Tuning a nanobody against TsaB

The target is TsaB from Candidatus Levybacteria, a subunit of the tRNA threonylcarbamoyltransferase complex, and the sequence used may be one domain of it. The site lies mostly on β-strands and extends into nearby loops.

Target sequence: MRNLLIIDTSDNKTIKIALEIDGRKEIVISDSKKLKSQTCLITIKQILEKKNLKPEDLSEIKVNKGPGSFTGLRVGISIANTFSHFLKIPVNGRKIGEIEEPVYN

Starting nanobody: QVQLVESGGGLVQPGGSLRLSCAASGSIGGINIMGWYRQAPGEQRESVASMNRGGFTYYADSVKGRFTISRDNAKNTVALQMNSLKPEDTAVYYCHAWVLAGGGAYDYWGQGTQVTVSS

A model of the two together, with the target as the first chain:
């Protein structure tokens, strides 16, 4: 079973989260003006709960690394790297344990 | 790839209305979110309104109650009805598509259409 989490915080005002379960996709857009990290984490939790999944059920993560908003990119990438570290799953197809870096402008 | 073509911009007085339209062509099967961003001079491009394939909508706080997004999934078109326009709505408006393909997400942009709200 392939459970892919896609995180896109490249835009400075919105958060896009997709969850792909064996090819089926669920997508949420959230406004993140003031509390982007917290909003991103809450959105991920909610999309997983809606599908009766726990973070431990994830098999991989994709994160938008840019180009985009400097502040926005750092939020999504930091969260993706943290999930990869604790869940032992790849980010953007990298080896487990390798962190993803942003691409600024 | 995806090509986006906007129309419907122009000059309008405060309190007036405009309707923007955007048509997508090319590899349209992966388009999941369509919407509108705007950019005023010297500012970052910002989200105005978006709609996913299932009809879920997002609106920026500054436009809620005044703007309405609509989407025709069969034709891959999106429209933005802009009512009660204010001078601060003046910007270039860009059509946007967010495409899920190949296990990733990709952004596509139109060329932009100018909206000017001025007395």
């Amino acid at each position: 079973m392939r459970n892919l989490l896609i995180i896109d915080t490249s835009d400075n005002k919105t958060i896009k989260i997709a969850l792909e379960i064996d090819g089926r996709k669920e997508i949420v857009i959230s406004d993140s003006k003031k509390l982007k990290s917290q909003t991103c984490l809450i959105t991920i939790k909610q999309i997983l709960e809606k599908k009766n999944l726990k973070p431990e059920d994830l098999s991989e993560i994709k994160v938008n690394k840019g180009p985009g908003s400097f502040t926005g990119l750092r939020v999504g990438i930091s969260i993706a790297n943290t999930f990869s570290h604790f869940l032992k799953i790849p980010v953007n197809g990298r080896k487990i344990g390798e962190i993803e870096e942003p691409v600024y402008n | 790839q995806v090509q986006l073509v906007e129309s419907g911009g122009g000059l309008v007085q405060p309190g007036g209305s405009l309707r923007l339209s955007c048509a997508a062509s090319g590899s349209i099967g992966g388009i999941n979110i369509m919407g509108w961003y705007r950019q005023a001079p010297g500012e970052q491009r910002e989200s105005v309104a978006s709609m996913n394939r299932g009809g879920f909508t997002y609106y920026a706080d500054s436009v809620k109650g005044r703007f309405t997004i609509s989407r025709d999934n069969a034709k891959n078109t999106v429209a933005l009805q802009m009512n009660s326009l204010k001078p601060e709505d003046t910007a270039v408006y860009y059509c946007h598509a967010w495409v899920l393909a190949g296990g990733g997400a990709y952004d596509y942009w139109g060329q932009g259409t100018q909206v000017t709200v001025s007395s």

On the target's strands, nonpolar I6, A18, I27 and I29 sit among charged D8, K16, K25 and D31, while D11, K13 and K33 lie in the loops. Every structure and outcome described here was computed, not measured. Residues are numbered sequentially along each chain, not by an antibody scheme. Each design made one swap in the nanobody and was compared with the baseline, the best design up to that point.

The first design made the swap F56L in CDR2, where phenylalanine lay against target I29. With F56L in place, the binder was predicted to hold the target about as before. Leucine only grazed I29, while the backbone of binder G103 gained a hydrogen bond to target K62. These changes may have offset each other, and the baseline stood.

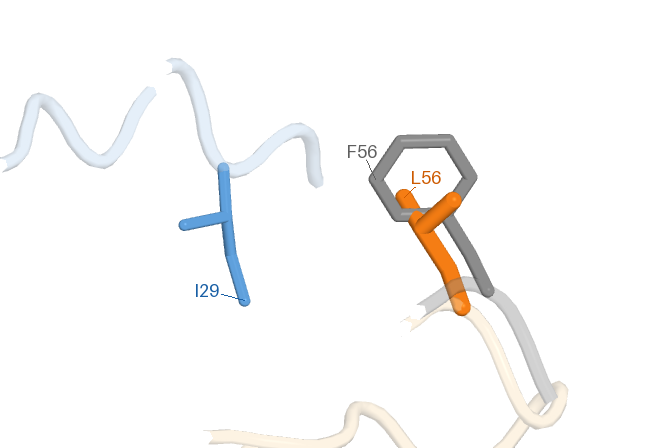
F56L beside target I29, with the old side chain in gray, the new one in orange and target residues in blue. Only one of the repeated predictions is pictured each time, with dashes for its possible hydrogen bonds; the text goes by what most predictions agree on, which may be fewer bonds.

Y58I replaced a CDR2 tyrosine that rested on target T14 and D31. The swap was predicted to impair binding severely, and it was dropped. No reliable bound arrangement emerged, so there were no new contacts to inspect. A short, branched side chain may be unable to cover the surface that a flat ring does.

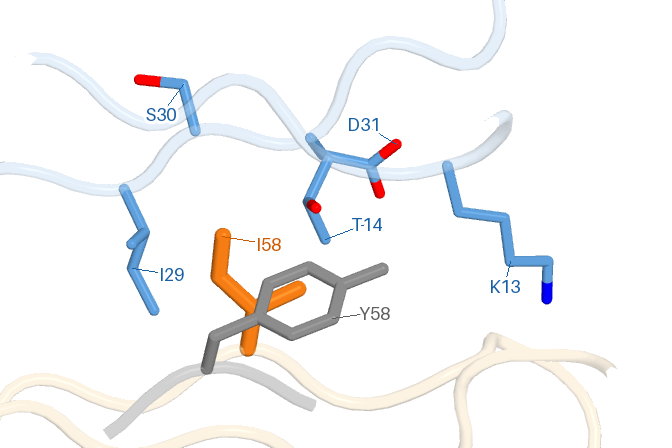
Y58I with target T14, D31 and their neighbors.

In CDR1, I33F changed an isoleucine nestled against target K16, I27 and I29. Here the binder ended up with far worse predicted binding, and the swap was discarded. The complex could not be modelled with confidence. Isoleucine plausibly filled a snug space that could not take a larger, rigid ring.

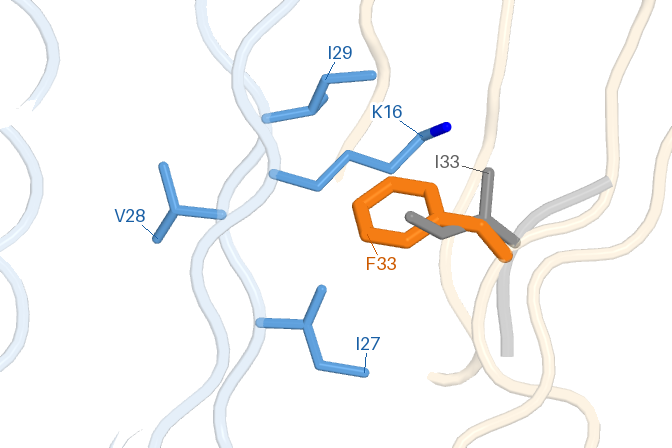
I33F among target K16, I27, V28 and I29.

H96L altered a histidine at the base of CDR3 that only brushed target K16. Following this swap, the complex showed greatly impaired binding in the prediction, and histidine stayed. The binder had no dependable placement. So slight a contact does not explain the loss, though histidine might help support the loop.

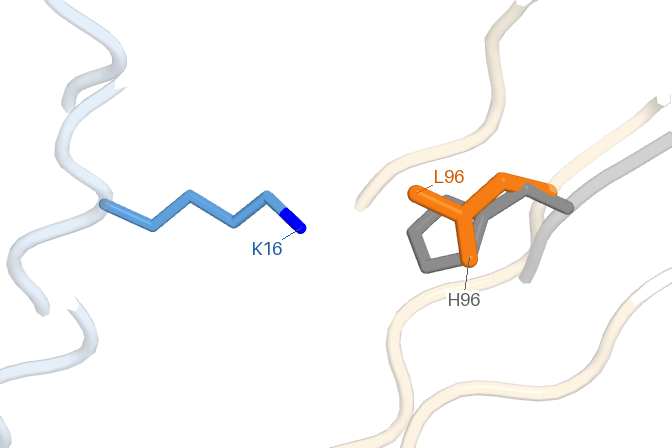
H96L near target K16.

Further along CDR3, L100P replaced a leucine lying against target A18, K25 and I27. For this variant, the expected strength of binding shrank sharply, and it was set aside. Its position on the target was uncertain. Proline restricts the backbone and lacks an amide hydrogen, either of which could have disturbed the loop.

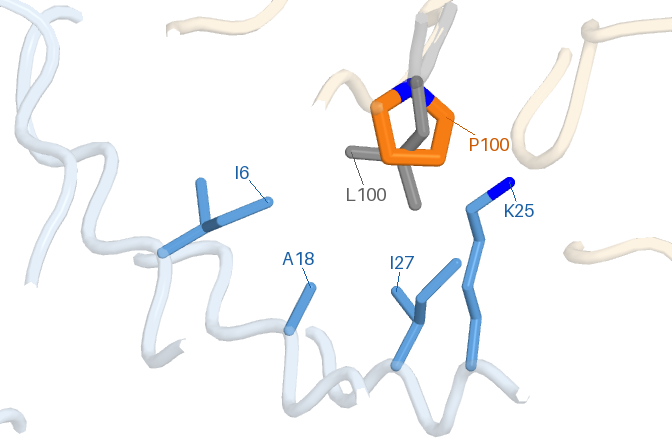
L100P laid onto the earlier design's pose, with target I6, A18, K25 and I27.

Y58K put a positive charge in place of the binder ring that covered target T14 and D31. With lysine there, the binder was predicted to bind far more loosely, and tyrosine remained. No convincing complex formed in the model. Lysine might in principle pair with D31, but a flexible, charged chain was apparently no substitute for the ring.

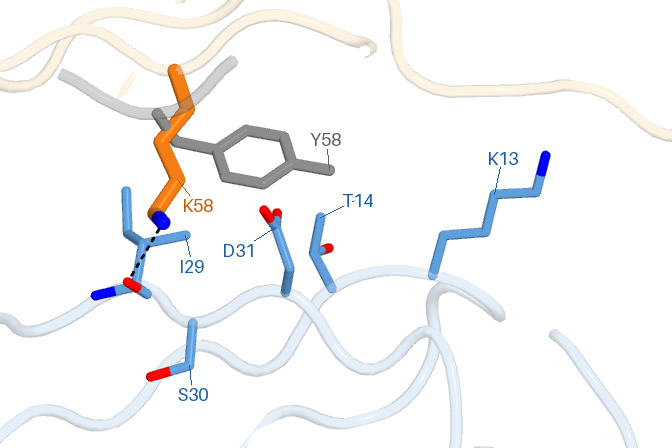
Y58K with target K13, T14 and D31 among the surrounding residues.

N52V exchanged a CDR2 asparagine that lightly touched target I27. It was expected to weaken binding a great deal and was not kept. The model could not settle on a bound position. Valine cannot make side-chain hydrogen bonds, so the loss may reflect a polar role for asparagine that its faint contact did not reveal.

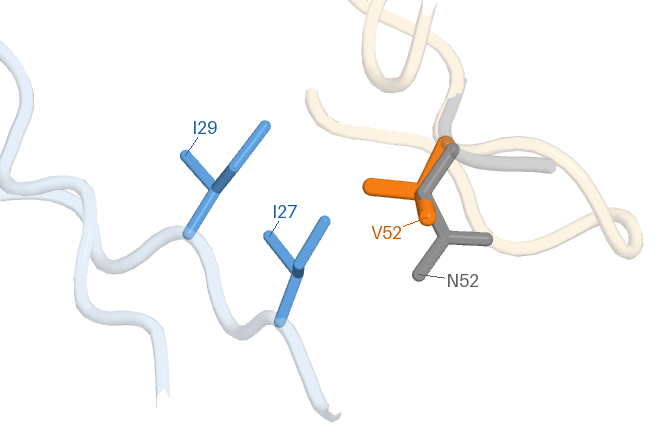
N52V near target I27 and I29.

L100F put an aromatic ring where the CDR3 leucine met target A18, K25 and I27. The binder ended up binding far worse by prediction, leaving the baseline unchanged. Again there was no trustworthy structure of the complex. The ring was probably too bulky for this spot.

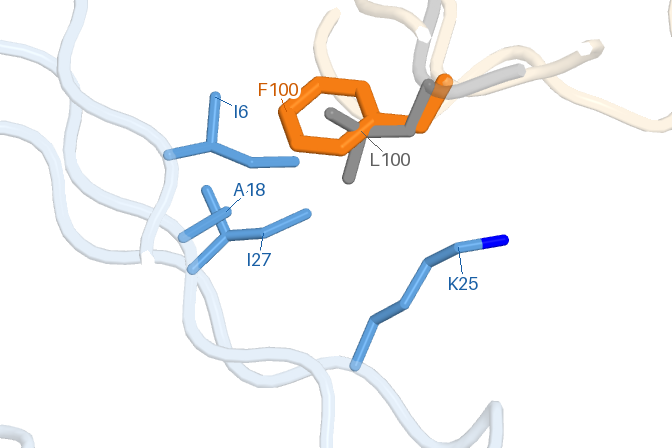
L100F overlaid on the earlier design's pose, beside target I6, A18, K25 and I27.

L100V shortened that same leucine, the neighbor of target A18, K25 and I27. Following L100V, the complex showed improved predicted binding, and this design became the baseline. Valine kept contact with K25 and I27 but no longer leaned on A18. A compact side chain may have let the loop sit more comfortably, without the backbone constraints of proline.

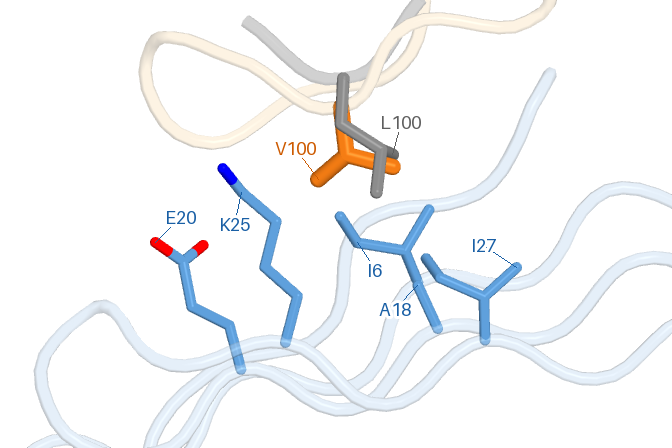
L100V with target A18, K25, I27 and nearby residues.

S50I replaced a CDR2 serine that just reached target I29. For this variant, the computed strength of binding grew, and the baseline became S50I+L100V. Isoleucine lightly touched both T14 and I29 on the target, while binder W98 lost its contact with target I27. Extra nonpolar surface beside I29 may have helped, although such faint contacts explain the gain poorly.

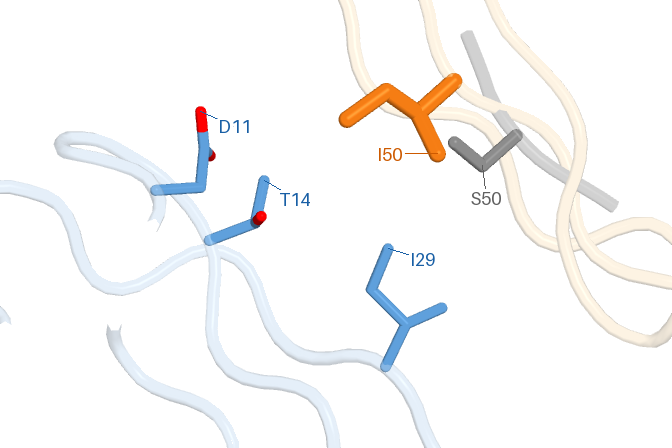
S50I near target D11, T14 and I29.

W98F changed the CDR3 tryptophan that spread across target I6, D8, K16 and A18 and hydrogen-bonded to D8. With phenylalanine installed, the binder was expected to hold the target far more loosely, so tryptophan stayed. No credible binding geometry was found. Phenylalanine is smaller and has no hydrogen-bond donor on its ring, and either difference could have mattered.

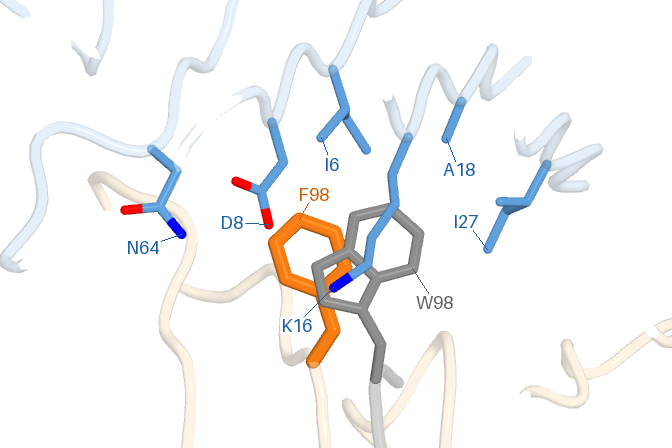
W98F with target I6, D8, K16, A18 and their neighbors.

F56L was then tried on the S50I+L100V baseline, where the phenylalanine still rested on target I29. This time the swap was predicted to improve binding, and it was carried forward. Leucine fitted against target V28 and I29. Elsewhere, binder Y37 gained a hydrogen bond to target D11, binder I50 settled onto target T14, and binder N52 formed a hydrogen bond to the backbone of target I27. The smaller residue seems to have allowed closer seating in this background, a reminder that a swap's effect can depend on the rest of the binder.

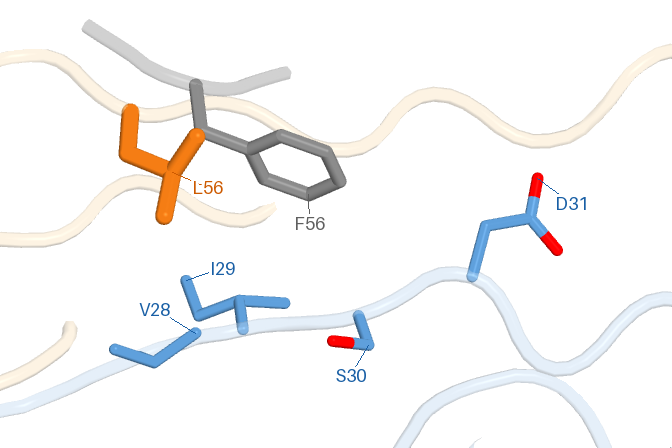
F56L alongside target V28, I29, S30 and D31.

N32F replaced a CDR1 asparagine that lay against target I27. The binder ended up with much poorer predicted binding, and the swap was rejected. Its placement became unreliable. A ring beside isoleucine is chemically reasonable, but there may have been no room for it, or the loop may have depended on asparagine for its shape.

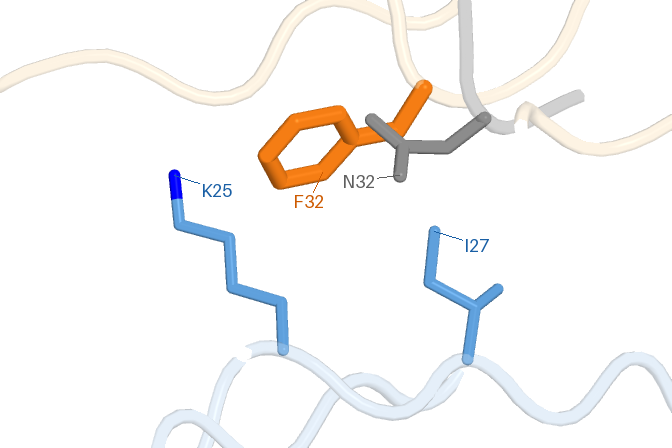
N32F near target K25 and I27.

V100I added a carbon to the CDR3 valine, which in the current baseline rested on target K25 and hydrogen-bonded to it through the backbone. Following V100I, the complex showed impaired binding in the model, and valine was retained. Isoleucine touched target I6, K25 and I27, but the backbone hydrogen bond disappeared and binder W98 lost contact with target A18 and I27. Binder K64 also moved away from the like-charged target K33, evidently without making up the loss. The larger side chain probably gained its own contacts at the tryptophan's expense.

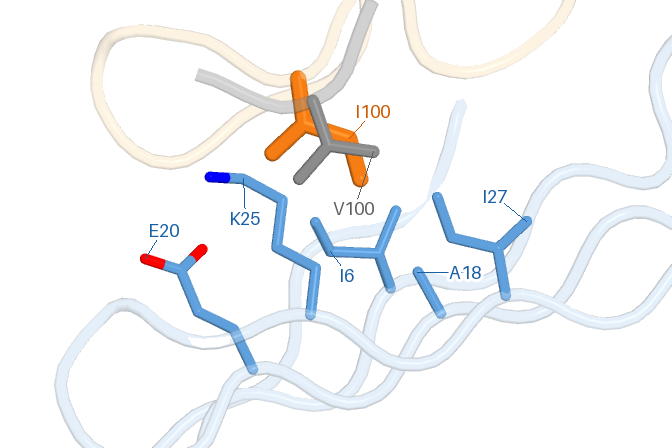
V100I among target I6, A18, E20, K25 and I27.

D107T removed a negative charge in CDR3 that sat close to the negative target D8. For this variant, the predicted strength of binding persisted at about the same level, and the baseline was unchanged. Threonine skimmed target D8 and N64, and binder H96 came to rest on target K16. The like-charge pairing had apparently cost little.

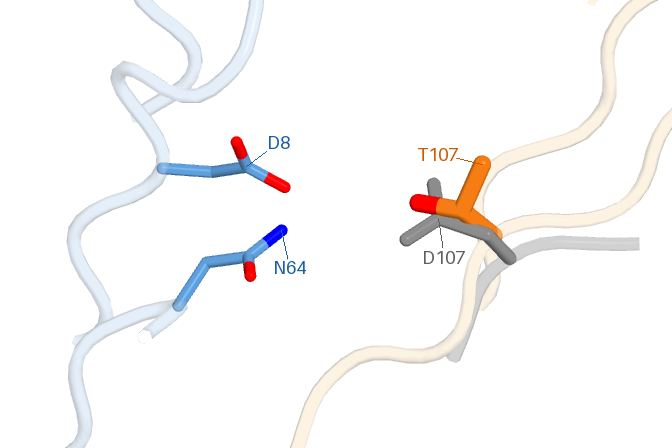
D107T beside target D8 and N64.

Y58F took the hydroxyl off the CDR2 tyrosine lying on target T14 and D31. With this swap made, the binder was predicted to bind much as before, and it was not carried forward. Phenylalanine kept both contacts and added target K13, which also formed a salt bridge with binder E46. Set beside the isoleucine and lysine results, this suggested that the ring mattered and the hydroxyl was dispensable.

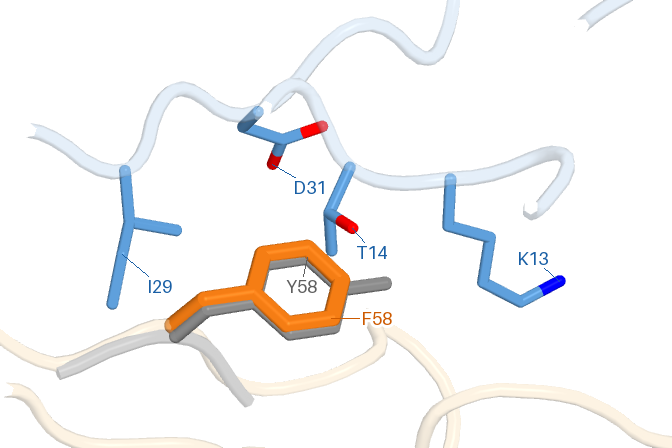
Y58F with target K13, T14, I29 and D31.

W98Y replaced the tryptophan that now covered target I6, D8, K16, A18 and I27 and hydrogen-bonded to D8. It was predicted to impair binding heavily and was discarded. Tyrosine kept the hydrogen bond and still touched D8, K16 and I27, but it lost I6 and A18. Binder N32 also lost contact with target I27, binder I50 with target T14, and binder Y37 gave up its hydrogen bond to target D11. Since neither tyrosine nor phenylalanine could stand in, the broad double ring seemed necessary, and the bond to D8 alone was not enough.

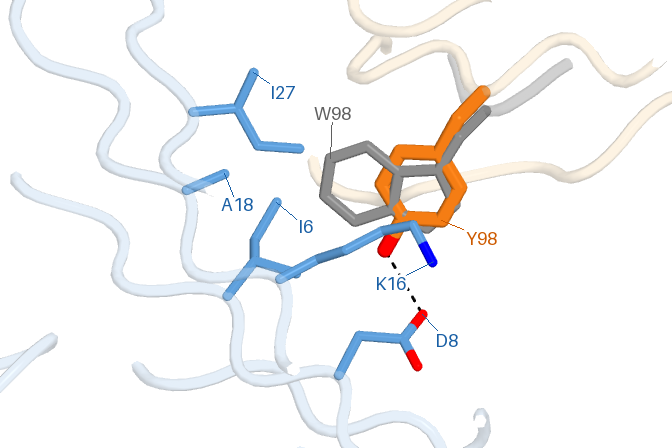
W98Y with target I6, D8, K16, A18 and I27.

G104A added a methyl group to a CDR3 glycine that grazed target I6. The binder ended up with about the same expected binding, and glycine was kept. Alanine reached I6 just as faintly, suggesting that the methyl neither filled a useful space nor crowded the loop.

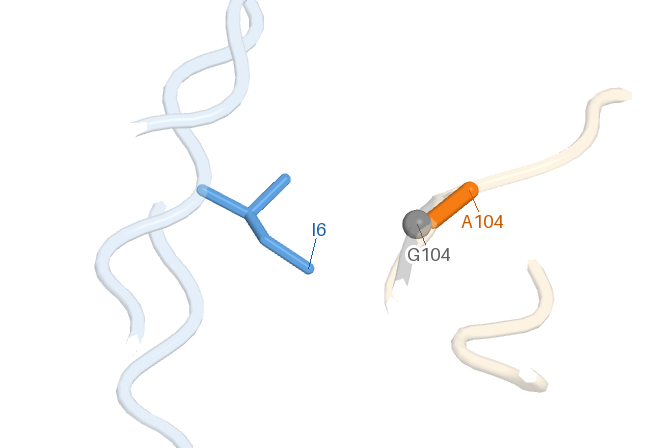
G104A near target I6.

The best design overall was S50I+F56L+L100V. Its predicted binding was far better than that of the starting nanobody, and its interface was modelled with confidence.

Final nanobody: QVQLVESGGGLVQPGGSLRLSCAASGSIGGINIMGWYRQAPGEQRESVAIMNRGGLTYYADSVKGRFTISRDNAKNTVALQMNSLKPEDTAVYYCHAWVVAGGGAYDYWGQGTQVTVSS

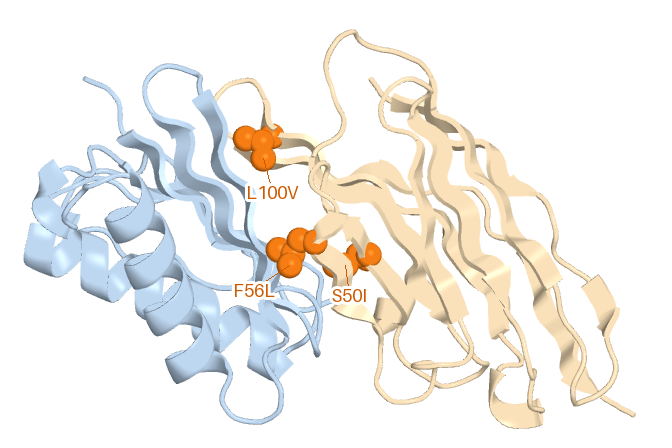
The whole final complex, with the target in pale blue, the binder in pale orange and the side chains that differ from the start as orange spheres.

Against this target, the predictions favor a tryptophan at binder position 98, spanning target I6, K16, A18 and I27 and hydrogen-bonding to D8. They also favor an aromatic ring at 58, either tyrosine or phenylalanine, over target T14 and D31. Around these rings they prefer aliphatic side chains of modest size: isoleucine at 33 against target K16, I27 and I29, isoleucine at 50 against T14 and I29, and valine at 100 beside K25. Leucine at 56, against target V28 and I29, was favored only once the binder carried I50 and V100.

The modelled polar contacts worth preserving run from binder Y37 to target D11 and K16, from binder N52 to the target I27 backbone, from the binder backbone at 100 and 103 to target K25 and K62, and from binder D61 to target K33. Threonine at 107 and alanine at 104 made little predicted difference. The predictions argue against phenylalanine at 32, 33 or 100, proline or anything larger than valine at 100, a smaller ring at 98, and loss of the ring at 58. They also discourage aliphatic replacements for binder N52 and H96, however lightly those residues first appeared to touch the target.